Reading an antibody interface, one swap at a time

A single tryptophan sits among the alanines and polar residues of a mostly helical site on our target, a chemoreceptor zinc-binding domain-containing protein from Pseudomonadota. What should an antibody Fv offer such a surface? Every structure and binding outcome here comes from a prediction model, and none is measured.

The target: MDFDAAIAAHADWKVNFRIALATHSTVDAQRACSDKICVLGHWLHGEARSKLAGDKTYLQCVEAHRDFHEAAGEVAGAINRRDFQRAADMIDVGSKFHDASMRVAVAVRRLKTLAPA

The starting design: VH: QVQLVESGGGVVRPGRSLRLSCAASGFTDNNYQSNWVRQAPGKGLEWVAYINYYGSEKYYRDSVKGRFTISRDDSKNTLYLQMNSLRTEDTAVYYCARFKYGLSPTTPGFEYKIVWGLGTTVTVSS VL: DIVMTQSPLSLSVTPGEPASISCRSSQSIELREGLIFLDWYLQKPGHSPQLLIYLVSRRASGVPDRFSGSGSGTEYTLKISRVEAEDVGVYYCMQMRRSSTTFGQGTKLEIK

Co-folded model of the target and the binder:
Amino acid sequence: MDFDAAIAAHADWKVNFRIALATHSTVDAQRACSDKICVLGHWLHGEARSKLAGDKTYLQCVEAHRDFHEAAGEVAGAINRRDFQRAADMIDVGSKFHDASMRVAVAVRRLKTLAPA
Amino acid sequence: QVQLVESGGGVVRPGRSLRLSCAASGFTDNNYQSNWVRQAPGKGLEWVAYINYYGSEKYYRDSVKGRFTISRDDSKNTLYLQMNSLRTEDTAVYYCARFKYGLSPTTPGFEYKIVWGLGTTVTVSS
Amino acid sequence: DIVMTQSPLSLSVTPGEPASISCRSSQSIELREGLIFLDWYLQKPGHSPQLLIYLVSRRASGVPDRFSGSGSGTEYTLKISRVEAEDVGVYYCMQMRRSSTTFGQGTKLEIK
Repeated sequence: MDFDAAIAAHADWKVNFRIALATHSTVDAQRACSDKICVLGHWLHGEARSKLAGDKTYLQCVEAHRDFHEAAGEVAGAINRRDFQRAADMIDVGSKFHDASMRVAVAVRRLKTLAPA
Repeated sequence: QVQLVESGGGVVRPGRSLRLSCAASGFTDNNYQSNWVRQAPGKGLEWVAYINYYGSEKYYRDSVKGRFTISRDDSKNTLYLQMNSLRTEDTAVYYCARFKYGLSPTTPGFEYKIVWGLGTTVTVSS
Repeated sequence: DIVMTQSPLSLSVTPGEPASISCRSSQSIELREGLIFLDWYLQKPGHSPQLLIYLVSRRASGVPDRFSGSGSGTEYTLKISRVEAEDVGVYYCMQMRRSSTTFGQGTKLEIK
């Protein structure tokens, strides 16, 4: 599992949302809201689930990752409804999405120190 | 694979009209922004018009505003440029282009997707 | 309107040598939080334009890593670390906005 790539890929959702806001375009809401399609999600719900079951750091990462994709799905929904001002507010500092983004990055970094291979 | 093919170009006198079409094939959806870009003989690229994926926002370069109309028909997967009151300075190869930003299906992160058409020639001369 | 000025307008390069193309905007094209819609295109003789670089520095899919982009504010650069015969054509920078999009004049790259 490449944990640094996973952090970068999740950070790219914010860039994708900023582009959509600036261009009044759409985003892939199905991919935004699913915690199972991305590489990290596939690993968390597959190999990691059997090997790290019950581990506190693993469980915190699963929760943070799910919360991230829930928030991302809500932002994507607002964008695709053309509610651009609301979507902009939903990604700003203090928002559910911003907080979830920080939490998933921290959680993945902690999991990287636990499972370095 | 994905392809854009323009048609409707030709030779016309000033003041006349032409309608360009851009037929799309191989695309899985219509969630693209669409543009017309032109290139006069021996000159550089020049943006002409934009339409968003819904067709609700349209923008034009100042020199064609009021004369040209961009539109789309998603049931025919076709983009149009209606060109009225043509002038000699409108002589160019006209390209359609589709683009959007999205997550890459094959690499981590995201990518910007753009597809250019093959071009159609419009000549306005007396 | 934002004017994009390319330099040089013509460039002759020995194969295997580096090349650098500048693009200057008449005003800053930075949007909120550092977002910059600045693309580089290559138009090969007889062909439609092809995307090389977007968002200043991101390579398009399938573009070799010898192509790189950089810049901020009003100054942007496309670099080719080693020019190959297939790189011949006209290079354009483009700034993009919903209501206004402008290209540079183009830079013709030739092989010596």

Numbering runs sequentially along each chain, not by an antibody convention. The starting design is our first running best. It has no reliable placement on the target, so we begin without contacts to reason from.

1. Our budget covers only swaps predicted to improve binding. Does heavy-chain E57T qualify? Prediction: it doesn't; computed binding goes down. In CDR-H2, a long, negatively charged glutamate becomes a short, neutral threonine. Lost reach or charge may matter, but neither version is placed reliably enough to tell. We keep Glu57.

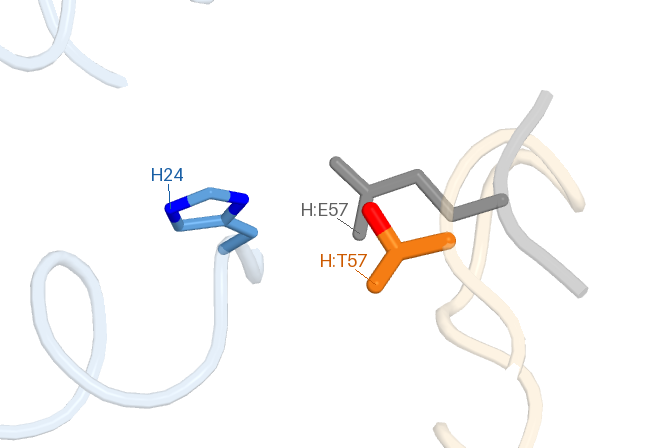
Heavy-chain E57T beside target His24, with the old side chain in gray, the new one in orange and the target in blue. Dashes in these pictures mark polar contacts in a single prediction; the discussion ignores those that don't recur across predictions.

2. True or false: light-chain L31V/F37H would boost predicted affinity for the target. Prediction: false; modelled affinity goes down. Both swaps lie in CDR-L1, where valine shortens a hydrophobic side chain and histidine replaces an oily ring with a polar one. With two changes and no dependable pose, we cannot assign the loss to either.

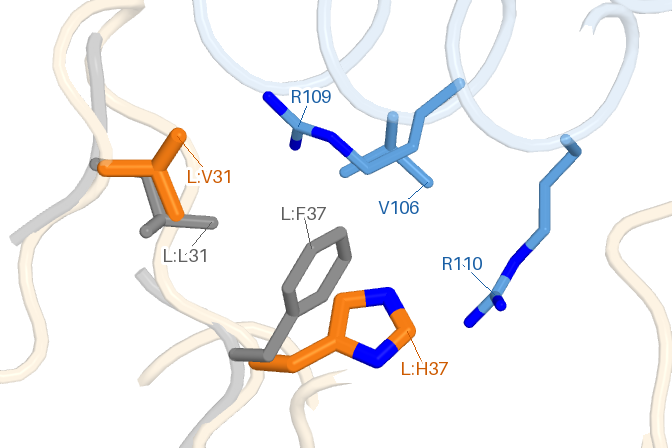
Light-chain L31V/F37H with target Val106, Arg109 and Arg110, the old binder overlaid on the new pose.

3. How does heavy-chain Y54R/L103V stack up against the running best? Prediction: behind it in computed binding. This candidate trades an aromatic ring for a positive charge in CDR-H2 and trims a leucine in CDR-H3. Its position on the target is uncertain, so contacts cannot explain the result, and the starting design stays.

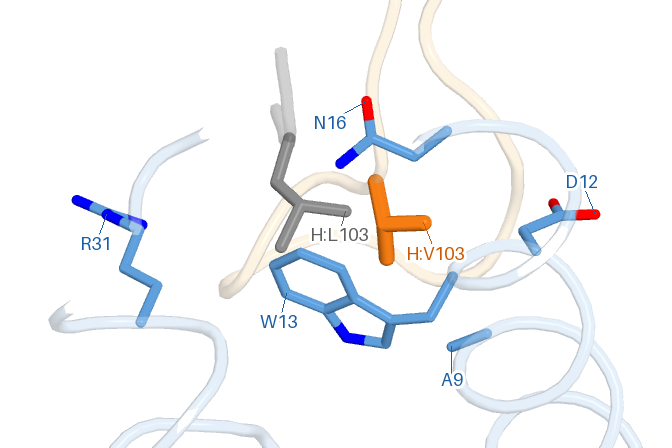
Heavy-chain L103V with target Ala9, Asp12, Trp13, Asn16 and Arg31.

4. If we pay only for predicted gains, does light-chain R98H make the cut? Prediction: it doesn't; modelled binding falls. Arginine gives CDR-L3 a long, charged arm with several hydrogen-bond donors, while histidine is shorter and mostly neutral. Perhaps that arm is useful, though there is no settled pose to confirm it.

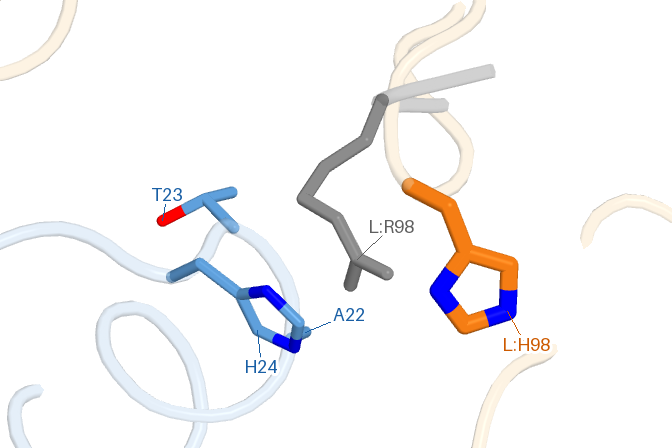
Light-chain R98H with target Ala22, Thr23 and His24.

5. True or false: heavy-chain Y50D would raise computed affinity. Prediction: false; it is expected to drop. A large aromatic residue in CDR-H2 gives way to a small acid. Tyrosines often support neighbouring loops, and aspartate is costly to bury, but without a trustworthy complex this remains conjecture.

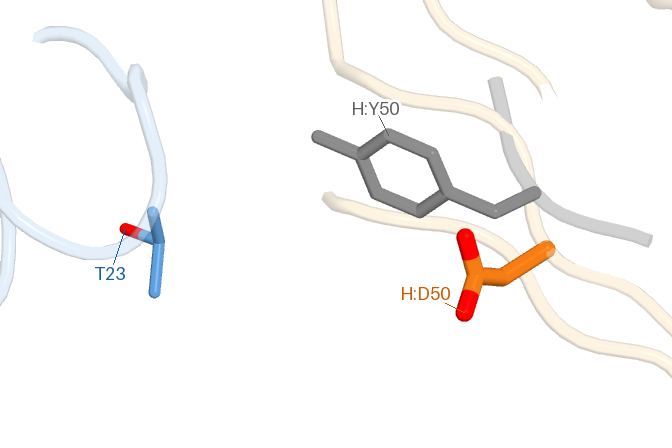
Heavy-chain Y50D with target Thr23.

6. Where does light-chain L35P stand against the running best? Prediction: behind it in modelled binding. Proline restricts the CDR-L1 backbone and removes leucine's projecting hydrophobic branch. The loop may prefer leucine's shape, although neither design docks convincingly enough to show why.

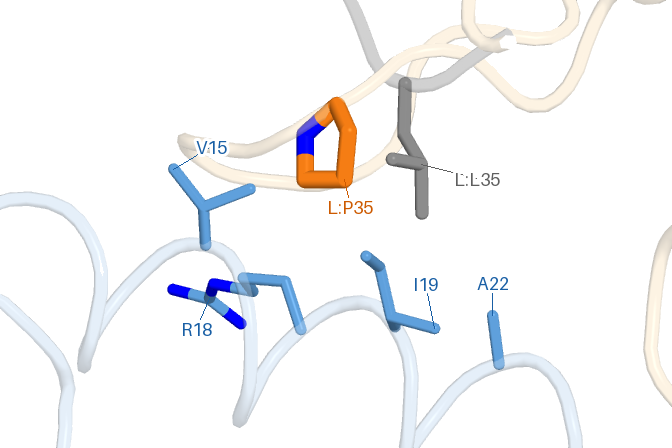
Light-chain L35P with target Val15, Arg18, Ile19 and Ala22.

7. Only better predicted binders get funded. Does heavy-chain L103W qualify? Prediction: it doesn't; computed binding declines. Tryptophan keeps this CDR-H3 position hydrophobic but makes it much larger and flatter. The pose is still unresolved, so we can infer only that more hydrophobic surface is not enough here.

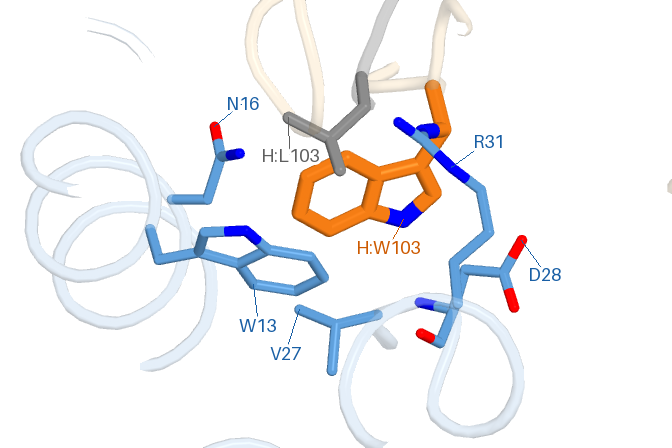
Heavy-chain L103W with target Trp13, Asn16, Val27, Asp28 and Arg31.

8. True or false: heavy-chain L103D/light-chain R98Y would strengthen predicted binding. Prediction: false; modelled affinity goes down. CDR-H3 gains an acid while CDR-L3 exchanges a positive charge for an aromatic ring, making the binder more negative. Either swap could be responsible, and there are no reliable contacts to separate them.

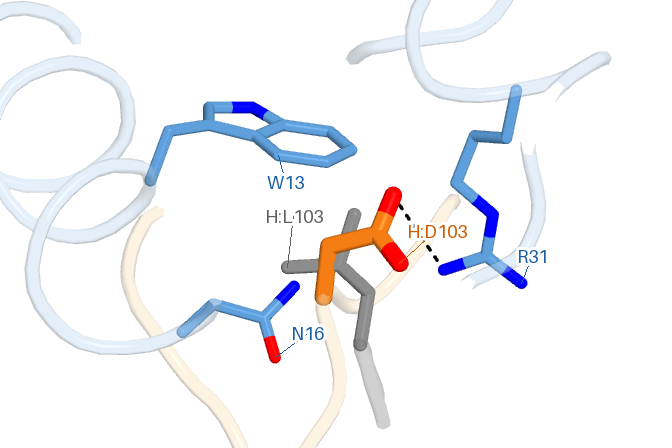
Heavy-chain L103D with target Trp13, Asn16 and Arg31.

9. How does heavy-chain L103Q compare with the running best? Prediction: it trails in computed binding. Glutamine is close to leucine in size but ends in a polar amide. Taken with the tryptophan result, this suggests that the CDR-H3 position prefers a medium-sized, nonpolar side chain, though we still lack a firm pose.

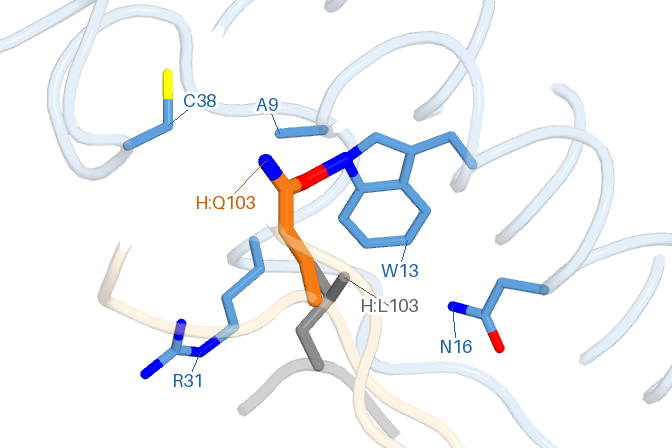
Heavy-chain L103Q with target Ala9, Trp13, Asn16, Arg31 and Cys38.

10. With a budget reserved for predicted improvements, does light-chain L35F earn a place? Prediction: it doesn't; modelled binding weakens. Phenylalanine keeps CDR-L1 hydrophobic without proline's backbone restriction, yet it also loses to leucine. Shape may therefore count as well as oiliness, but the docking is too uncertain to show a clash.

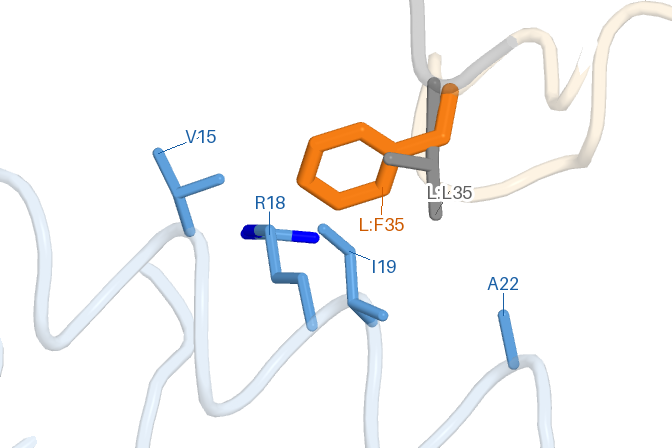
Light-chain L35F with target Val15, Arg18, Ile19 and Ala22.

11. True or false: light-chain R98M would lift modelled affinity. Prediction: false; it is expected to fall. Methionine retains much of arginine's length and flexibility but lacks its charged, hydrogen-bonding tip. Since histidine also loses at this CDR-L3 position, that tip plausibly matters, an inference made without dependable contacts.

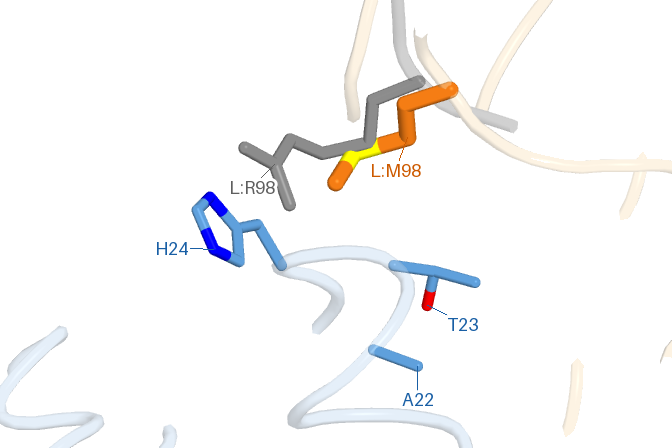
Light-chain R98M with target Ala22, Thr23 and His24.

12. How does heavy-chain E57H measure up to the running best? Prediction: behind it in computed binding. Histidine, like threonine, can form hydrogen bonds but removes a negative charge from CDR-H2. Both results suggest a preference for glutamate's carboxylate, though this pose is also uncertain. The running best is still the starting design.

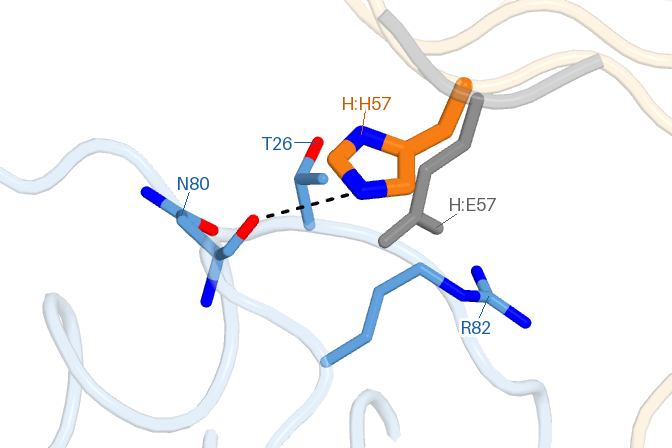
Heavy-chain E57H with target Thr26, Asn80 and Arg82, the old binder overlaid on the new pose.

13. We can afford only candidates predicted to bind better. Does heavy-chain Y54D/G109R qualify? Prediction: it qualifies; computed binding goes up by a large margin. With Tyr54 and Gly109 there is no reliable pose, but now we can read contacts. Asp54 in CDR-H2 forms a salt bridge with target Arg82, while Arg109 in CDR-H3 just grazes target Asp12. Each new charge thus meets an opposite one, which may help orient the antibody. Neither swap is tested alone, so the credit belongs to the pair, and both carry forward.

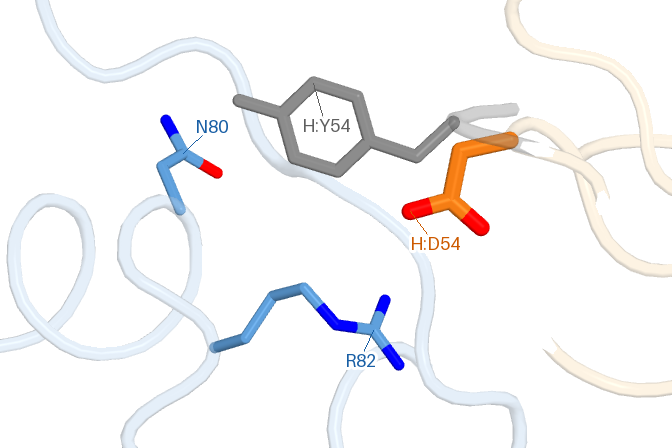
Heavy-chain Y54D with target Asn80 and Arg82.

14. True or false: heavy-chain F110L would boost predicted affinity over the running best. Prediction: true; modelled affinity goes up. Phe110 in CDR-H3 rests against target Asp12 and Asn16. Leucine keeps both contacts, adds target Ile19, and uses its backbone to hydrogen-bond to Asp12. Elsewhere in the loop, heavy-chain Leu103 settles against target Asp12 and Asn16, and heavy-chain Pro108 meets target Cys38. The smaller side chain seems to let the loop fit the helix more closely. Leu110 joins the running best.

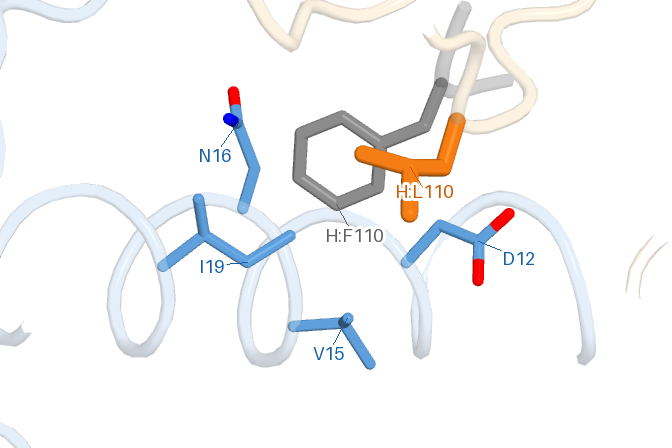
Heavy-chain F110L with target Asp12, Val15, Asn16 and Ile19.

15. How does heavy-chain P108G stack up against the running best? Prediction: ahead of it in computed binding. Proline leans on target Cys38, whereas glycine only brushes target Ala9, Asp12 and Arg31. Such light contacts do not explain the gain. Glycine allows backbone angles that proline forbids, so it may let its CDR-H3 neighbours sit more comfortably. We carry Gly108 forward.

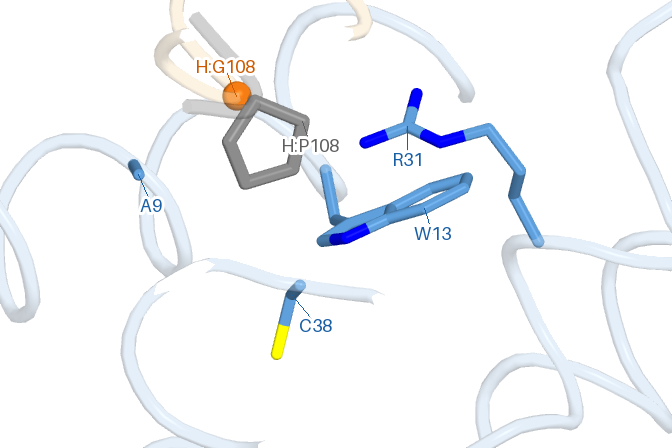
Heavy-chain P108G with target Ala9, Trp13, Arg31 and Cys38.

16. Our money goes only to predicted gains. Does heavy-chain T106Y qualify? Prediction: it doesn't; modelled binding is about flat. Threonine in CDR-H3 makes only glancing contact with target Val39, and the much larger tyrosine does no more. This position probably lies at the rim, where extra bulk finds little to hold. We keep Thr106.

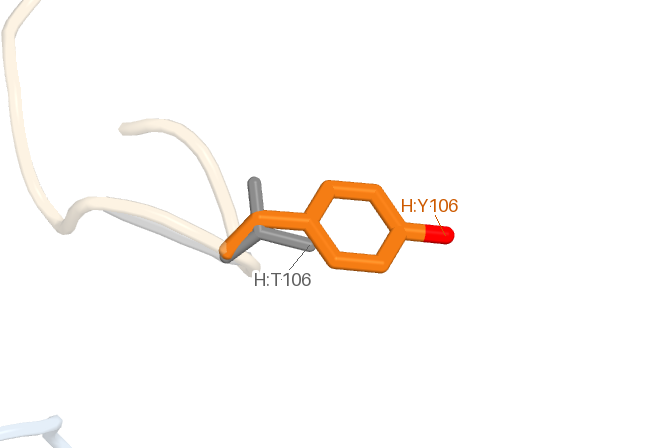
Heavy-chain T106Y, with no target residue near enough to be drawn.

The overall best is candidate 15, which carries heavy-chain Y54D/P108G/G109R/F110L and an unchanged light chain. It has a confidently modelled interface and is predicted to bind far better than the starting design.

Its sequence: VH: QVQLVESGGGVVRPGRSLRLSCAASGFTDNNYQSNWVRQAPGKGLEWVAYINYDGSEKYYRDSVKGRFTISRDDSKNTLYLQMNSLRTEDTAVYYCARFKYGLSPTTGRLEYKIVWGLGTTVTVSS VL: DIVMTQSPLSLSVTPGEPASISCRSSQSIELREGLIFLDWYLQKPGHSPQLLIYLVSRRASGVPDRFSGSGSGTEYTLKISRVEAEDVGVYYCMQMRRSSTTFGQGTKLEIK

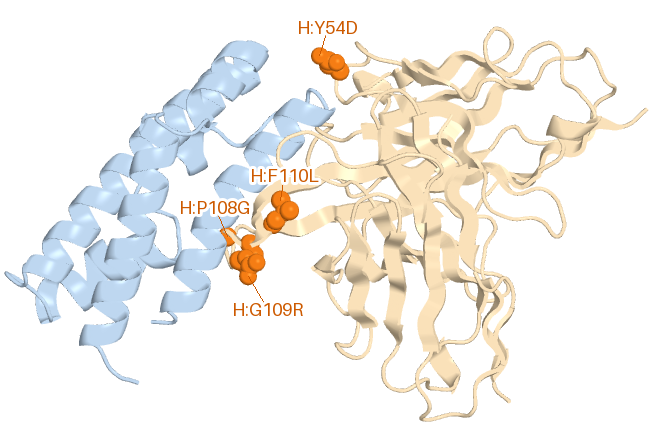
The whole final complex, with the target in pale blue, the binder in pale orange and the side chains that differ from the start as orange spheres.

So what does this target want from a binder? First, the predictions favor complementary charges. In the final model, heavy-chain Asp54 pairs with target Arg82, while heavy-chain Arg109 and light-chain Arg58 both form salt bridges with target Asp12. Light-chain Glu33 pairs with target Arg18, although it also lies near the like charge of target Asp92.

Along the helix, they favor medium-sized hydrophobic side chains. Heavy-chain Leu103 lies against target Asp12, Trp13 and Asn16. Heavy-chain Leu110 and light-chain Leu35 gather around target Ile19, joined by the rings of heavy-chain Tyr101 and light-chain Phe37. A flexible glycine at heavy-chain position 108 may help CDR-H3 fit.

At the adjoining target loop, they favor hydrogen-bonding partners. Heavy-chain Glu57 and light-chain Arg98 both bond to target His24, which may explain in hindsight why their replacements fare worse. Heavy-chain Asn52 bonds to that histidine's backbone, and heavy-chain Asn31 to target Thr26.

And what should we avoid? The predictions disfavor tryptophan or glutamine at heavy-chain 103, proline or phenylalanine at light-chain 35, aspartate at heavy-chain 50, and the neutral replacements tried for heavy-chain Glu57 and light-chain Arg98, though all those comparisons lack a reliable pose. Where the pose is clear, they disfavor proline at heavy-chain 108 and phenylalanine at heavy-chain 110, and show no clear reward for added bulk at heavy-chain 106.